A tryptophan in a loop marks one side of the binding site on this target, a YdhG-like domain-containing protein from Alphaproteobacteria. Much of the remaining site is polar, with arginines and histidines distributed over strands and loops.

The target sequence is: MRPFDDPNVASAYEAFAADTRSGALDLRDLVFATAQELQPAVSVTEALRWGQPAYLSPKGTTIRLGGHTSARFALFVHCQTRLIGEFTSAFPGADRIDGNRAILFDEVGQIDPVRHGWLIARALTYHR

The starting design, a minibinder of 90 residues, is: NLSELKERLEKIIEALKSLNPEAKKLVDAIVKEYENPWDDIKKLEEFLGKLRKVIQGSSGSVIIGGKEITPHILESGLHYVMNALEDIYQ

Predicted structure:
């Protein structure tokens, strides 16, 4: 597990319910792994945005991780982007979707490094 | 624009207070703590973050203008406001 540099982000993860925390931590690892695998690799800043763990890149849009009213945890993207639409076109029927803003998860086993890494990569490079 | 986002947030707050007595109590305390959250971006960020937590911990629904308003709908509305504010303050 990648260590936290910002204690406020670490505290936000500690405040999650246990099943939210475990899923969000796995997605967090995938965000950093995906950023490192990009060519060239993408620098990711981890911070709180609106009280929520957020992942920012120089030429991307913000990714957020946390709980959801209808799921145990979620991968959030900016709702005004084409990210969810492009994702569902590439991987139809593979995930529970919340509008244009989130991929919903009820257990960590639903995380697919290839499929969800694909989405993360596009978010991190959205404005290239 | 900012005026539209203020109106949207006010509607979210009123709907959230109407969901159930526990939500009302929590939101009233938050509103009292942050009397003018729009005065400072850091205050606004904290205010919205606390509202998000109340929404995520809430249950029930309320009918407003013939529509059923649920915590999921309020969460989506708050997410829209947060994304729009991030775009303004980039």
């Amino acid at each position: 597990m990648r260590p936290f540099d910002d204690p406020n982000v670490a505290s936000a993860y500690e405040a999650f319910a246990a099943d939210t925390r475990s899923g969000a931590l796995d997605l967090r690892d995938l965000v950093f792994a995906t950023a490192q695998e990009l060519q060239p690799a993408v620098s990711v800043t981890e911070a709180l945005r609106w009280g929520q763990p957020a992942y920012l890149s120089p030429k991307g849009t913000t990714i957020r991780l946390g709980g959801h009213t209808s799921a145990r945890f979620a991968l959030f993207v900016h709702c005004q982007t084409r990210l969810i639409g492009e994702f569902t076109s590439a991987f139809p029927g593979a995930d529970r979707i919340d509008g244009n803003r989130a991929i919903l998860f009820d257990e960590v086993g639903q995380i697919d490094p290839v499929r969800h890494g694909w989405l993360i990569a596009r978010a991190l490079t959205y404005h290239r | 624009n900012l005026s539209e986002l203020k109106e949207r947030l006010e509607k979210i707050i009123e709907a959230l207070k109407s969901l159930n007595p526990e939500a009302k109590k929590l939101v009233d305390a938050i509103v009292k703590e942050y009397e003018n959250p729009w005065d400072d971006i850091k205050k606004l960020e904290e205010f919205l973050g606390k509202l998000r937590k109340v929404i995520q911990g809430s249950s029930g629904s309320v009918i407003i203008g013939g529509k059923e308003i649920t915590p999921h709908i309020l969460e989506s509305g708050l997410h829209y406001v947060m994304n729009a504010l991030e775009d303004i303050y980039q």

The binder meets the target with its third and fourth helices. Both touch target Trp50, and the fourth also reaches target His68, Thr69, His78, Cys79 and Arg101. Each mutant is made from the best design so far, called the incumbent, and compared with it. All structures and outcomes here are computed predictions about the interface, not measurements.

The first mutant carries N36G, in a binder loop where Asn36 makes no lasting contact with the target. With this replacement present, the binder's predicted hold stays about the same. Gly36 makes no contact either, which probably explains the indifference. The starting design remains the incumbent.

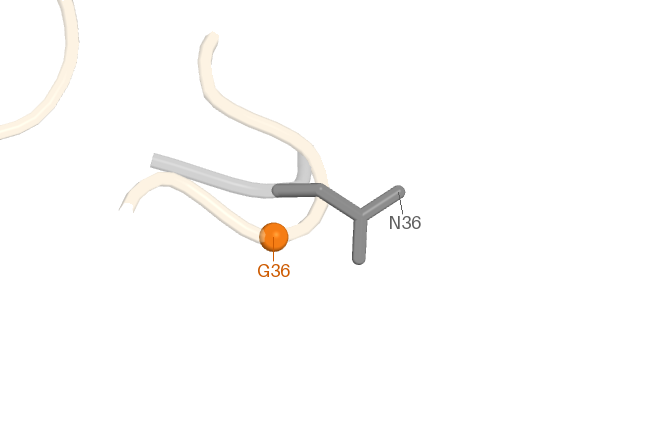
N36G is shown with the old residue in gray and the new in orange; target residues, blue in these close-ups, are too distant to appear. These views use one predicted model apiece and draw its polar contacts as dashes; the text follows the consensus of the predictions, so the two can differ.

Y80S removes an aromatic ring from helix 4, where Tyr80 grazes target Cys79 and Gln80. The mutant's predicted affinity is essentially maintained. Ser80 still brushes Cys79, so the ring seems to contribute little. The incumbent keeps its tyrosine.

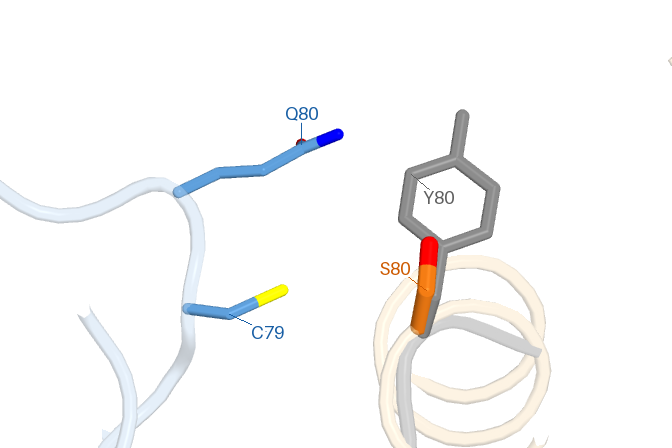
Y80S is shown beside target Cys79 and Gln80.

E75Y changes another helix 4 residue. Glu75 rests against target His68, Thr69 and Arg101, hydrogen-bonds to the side chain and backbone of Thr69, and forms a salt bridge with Arg101, while lying near the like charge of target Asp98. The replacement is predicted to compromise affinity and is not kept. The mutant cannot be placed on the target with confidence, so its contacts are unknown, although loss of the carboxylate's polar interactions is a plausible cause.

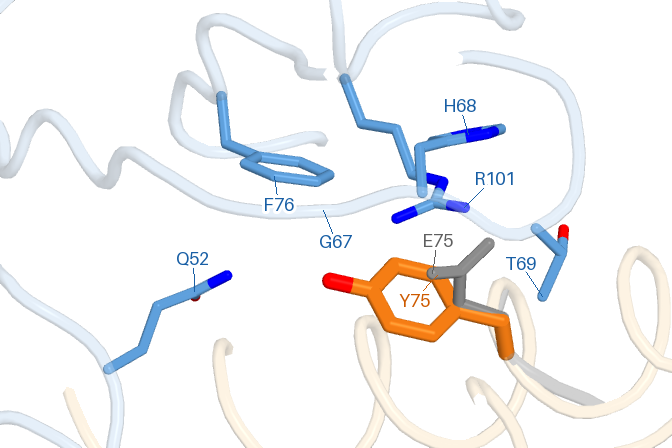
E75Y is laid onto the incumbent's pose, near target His68, Thr69, Phe76 and Arg101.

E45V lies in helix 3, where Glu45 leans on target Trp50 and hydrogen-bonds to its backbone. This replacement is expected to lower affinity, and Glu45 stays. Again no reliable bound arrangement emerges. Valine is shorter and has no polar group, so it may be less able to engage the tryptophan loop.

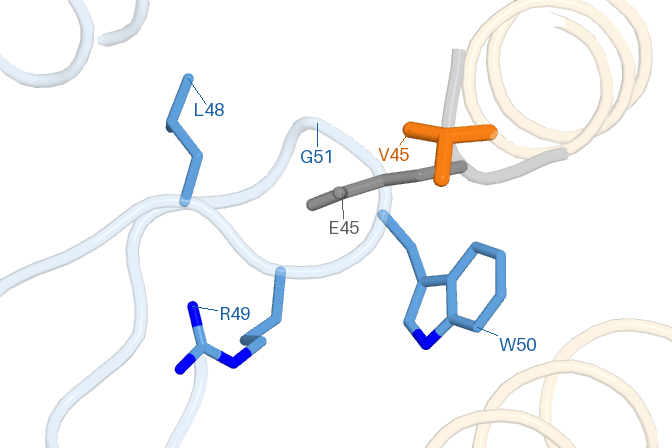
E45V is shown with target Leu48, Arg49, Trp50 and Gly51.

L26E puts a charge into helix 2, at a leucine with no persistent target contact. The computed verdict is neutral for binding. Glu26 is also away from the interface, and the result says little about how the binder's own fold would bear the charge. The incumbent is unchanged.

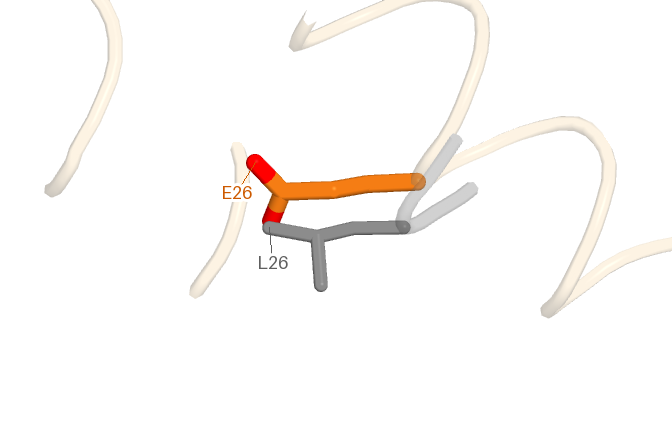
L26E is shown with no target residue near enough to draw.

H79D alters the middle of helix 4's binding face. His79 lies against target Phe76, Cys79 and Arg101 and hydrogen-bonds to the backbone of target Val77. With H79D, the binder is predicted to hold the target far more firmly, and this mutant becomes the incumbent. Asp79 forms salt bridges with target Arg64 and Arg101. Binder Glu86 gives up its own bridge to Arg64, while binder Asp87 settles against target His78. The likely lesson is that a compact negative charge suits a position between arginines much better than a largely neutral ring does.

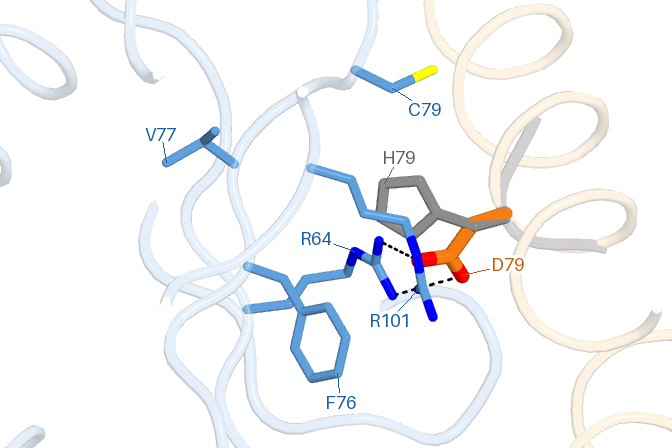
H79D is shown among target Arg64, Phe76, Val77, Cys79 and Arg101.

D79E keeps the charge of the aspartate that bridges those arginines and lengthens the side chain by one methylene group. When this replacement is present, the modelled hold loosens greatly. Glu79 keeps the salt bridge to target Arg64 and still touches Arg101, but no longer pairs with its charge. Apparently the carboxylate must be precisely placed to serve both partners. Asp79 is retained.

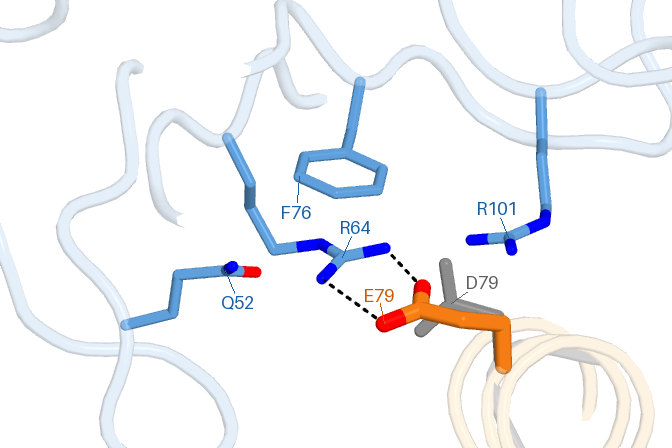
D79E is shown with target Gln52, Arg64, Phe76 and Arg101.

R52M and N83D come together. Binder Arg52, in helix 3, hydrogen-bonds to the backbone of target Trp50 and lies against target Gln52. Binder Asn83, in helix 4, touches target His78 and Cys79, bonding to the former through its own backbone and to the backbone of the latter. The double mutant's computed affinity is about the same, and it is not adopted. Met52 only skims Gln52, whereas Asp83 preserves the asparagine's contacts and adds a salt bridge to target Arg64. Binder Glu75 also gains a hydrogen bond to target His68. A loss may offset a gain, or neither may matter much.

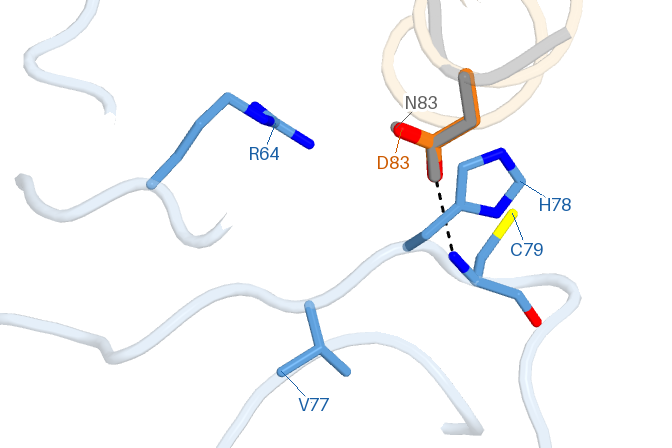
N83D is shown with target Arg64, Val77, His78 and Cys79.

H72Y enlarges a helix 4 ring that touches and hydrogen-bonds to target Asp98. The replacement is predicted to spare affinity without improving it. Tyr72 keeps both interactions and reaches target His68. Meanwhile binder Glu75 is no longer close to the like charge of Asp98, and binder Ser76 loses its hydrogen bond to target Arg101. Either polar ring seems adequate, and His72 stays.

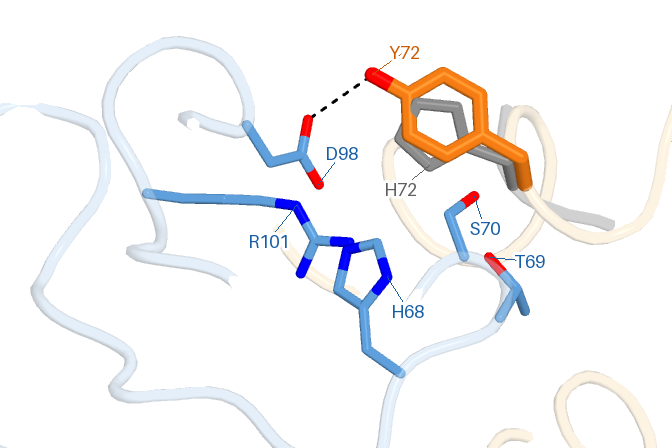
H72Y is shown near target His68, Thr69, Ser70, Asp98 and Arg101.

M82Y introduces an aromatic ring where Met82 of helix 4 presses against target Trp50. It is expected to lower affinity and is set aside. Tyr82 still contacts the tryptophan, and binder Ile41 joins it, but binder Arg52 loses its hydrogen bond to the Trp50 backbone. The bulky, rigid ring may shift the way this loop sits between the helices.

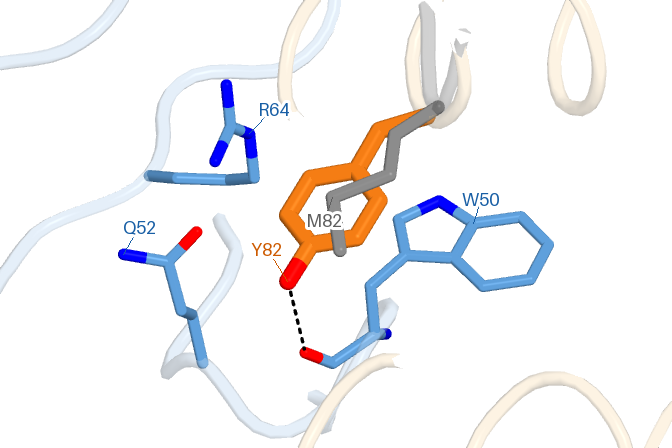
M82Y is shown beside target Trp50, Gln52 and Arg64.

M82I and A84M change that same Trp50 neighbor and a nearby alanine that has no regular target contact. The computed verdict is stabilizing for binding, and both replacements join H79D in the incumbent. Ile82 stays on Trp50, and Met84 reaches target Gln80. Binder Ile41 and Glu86 now also lie against Trp50, and binder Arg52 adds a hydrogen bond to target Gln52. A compact branched side chain may let the helices enclose the tryptophan while methionine extends the contact surface, but the credit cannot be divided between them.

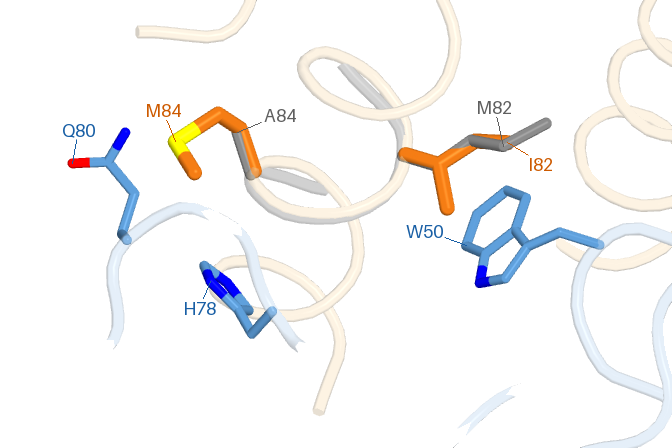
M82I and A84M are shown with target Trp50, His78 and Gln80.

S76D and N83Y both fall in helix 4, where Ser76 hydrogen-bonds to target Arg101 and Asn83 engages target His78 and Cys79. With this pair, the binder is predicted to hold the target far less firmly, and neither is kept. Asp76 gains a salt bridge to Arg101 but sits near the negative charge of target Asp98. Tyr83 leaves Cys79 and hydrogen-bonds to target Arg64 and the Thr62 backbone, while binder Glu86 trades Trp50 for a salt bridge with target Arg49. Charge repulsion, the lost Cys79 contact, or both could outweigh the new bonds.

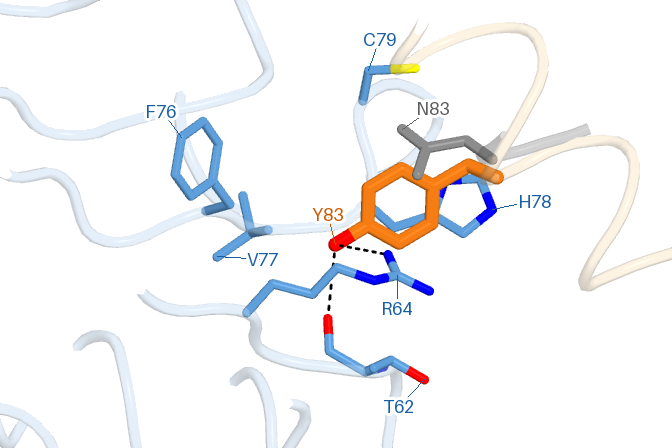
N83Y is shown among target Thr62, Arg64, Val77, His78 and Cys79.

I82V trims one carbon from the isoleucine resting on target Trp50. With valine in place, the predicted hold is about as tight as before. Val82 still meets the tryptophan, although binder Glu86 shifts its packing from Trp50 to target Thr62 and binder Arg52 loses its hydrogen bond to target Gln52. Either branched aliphatic residue appears to fit, and the incumbent keeps Ile82.

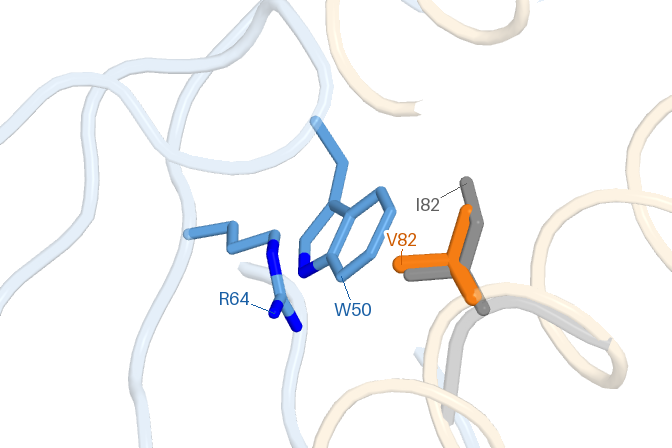
I82V is shown with target Trp50 and Arg64.

E75H and D79E together alter the acidic binder residues that form salt bridges with target Arg101, Glu75 also bonding to target Thr69 and Asp79 to target Arg64. This mutant's predicted affinity falls sharply, and the incumbent stands. His75 touches target His68, Thr69 and Phe76 without the former hydrogen bonds, and Glu79 bridges only to Arg64. Binder His72 also leaves target Asp98, and binder Arg52 loses its bond to target Gln52. Leaving Arg101 unpaired is a likely cause, but D79E was very costly alone, so the share due to E75H is unclear.

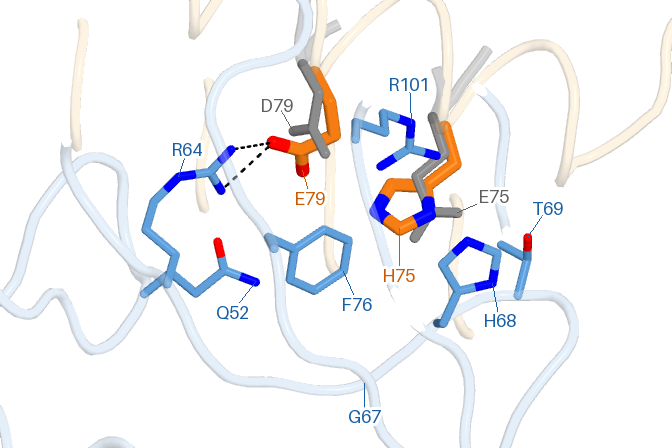
E75H and D79E are shown with target Arg64, His68, Thr69, Phe76 and Arg101.

N83T puts a branched hydroxyl side chain where Asn83 touches and hydrogen-bonds to target His78 and Cys79. The replacement compromises modelled affinity and is dropped. Thr83 still touches both residues but bonds to neither. Binder Glu75 and Ser76 also give up some contact with target Arg101, as binder Glu86 does with Trp50. Polarity alone seems insufficient, since threonine probably lacks the shape and reach to bond with this loop.

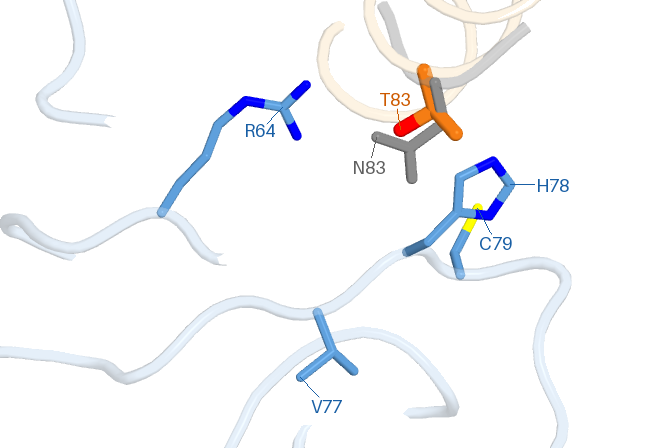
N83T is shown beside target Arg64, Val77, His78 and Cys79.

D79Y and N83D remove the carboxylate between target Arg64 and Arg101 and place one a helical turn away, where Asn83 meets target His78 and Cys79. The pair is expected to lower affinity and is not carried forward. Tyr79 lies against target Gln52, Phe76 and Arg101 and hydrogen-bonds to Gln52. Asp83 keeps the asparagine's contacts but this time forms no bridge to Arg64. The contacts of binder Arg52, His72 and Glu86 also shift. Because N83D was tolerated in its earlier pairing, the lost salt bridges at position 79 are the likelier cause.

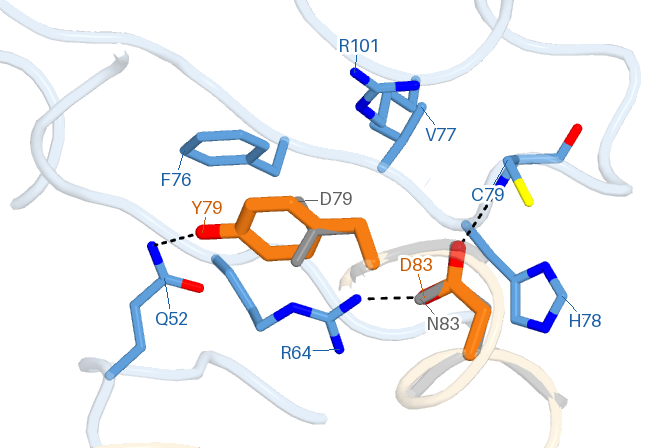
D79Y and N83D are shown among target Gln52, Arg64, Phe76, His78, Cys79 and Arg101.

E75W places the largest aromatic side chain where Glu75 bonds to target Thr69 and Arg101. The computed verdict is strongly destabilizing for binding. Trp75 lies against target His68, Thr69 and Phe76 with neither the hydrogen bonds nor the salt bridge. Binder Gln56 loses its bond to the backbone of target Gly67, and binder Glu86 comes away from Trp50. Taken with the tyrosine and histidine mutants, this suggests that a ring cannot substitute for the carboxylate here.

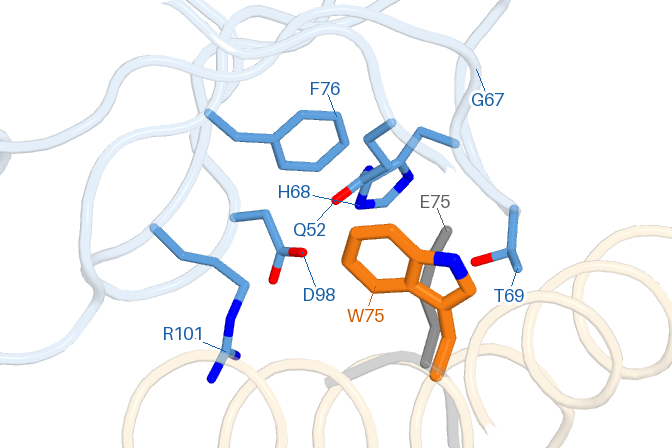
E75W is shown near target Gly67, His68, Thr69, Phe76 and Arg101.

The best design overall therefore carries H79D, M82I and A84M. It is predicted to bind far better than the starting design, and its interface is modelled with confidence.

Its sequence is: NLSELKERLEKIIEALKSLNPEAKKLVDAIVKEYENPWDDIKKLEEFLGKLRKVIQGSSGSVIIGGKEITPHILESGLDYVINMLEDIYQ

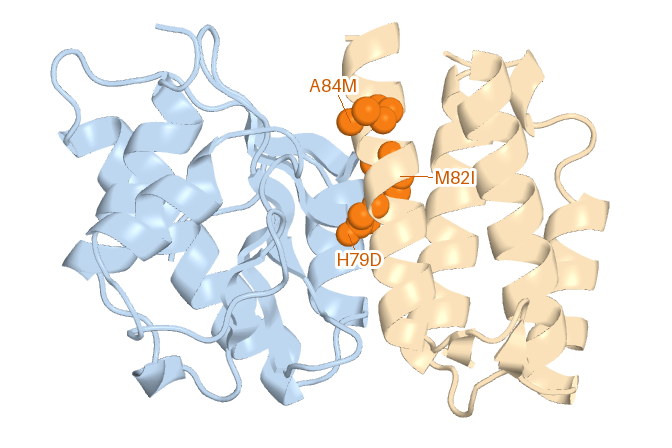
The whole final complex is shown with the target in pale blue, the binder in pale orange, and the H79D, M82I and A84M side chains as orange spheres.

For this target, the predictions favor precisely placed acidic side chains above all. Binder position 79 is best served by aspartate, which bridges target Arg64 and Arg101, and position 75 by glutamate, which links target Thr69 and Arg101. Position 83 favors asparagine, or perhaps the similarly shaped aspartate, to maintain the hydrogen bonds with target His78 and Cys79.

Around target Trp50, the predictions favor a largely aliphatic cradle of binder Ile41, Leu44, Leu48, Leu85 and isoleucine or valine at 82, together with Glu45 and Glu86. Binder Met84 against target Gln80 may help, although it is never tested alone. Binder position 72 accepts histidine or tyrosine, and positions 26, 36 and 80 are indifferent to the replacements tried.

The choices to avoid in the binder are rings at 75 or 79, the longer glutamate at 79, tyrosine at 82, valine at 45, threonine at 83, and the combination of Asp76 with Tyr83. Predicted affinity here seems to depend less on adding bulk or charge than on giving each side chain the length and shape that its partners on the target can use.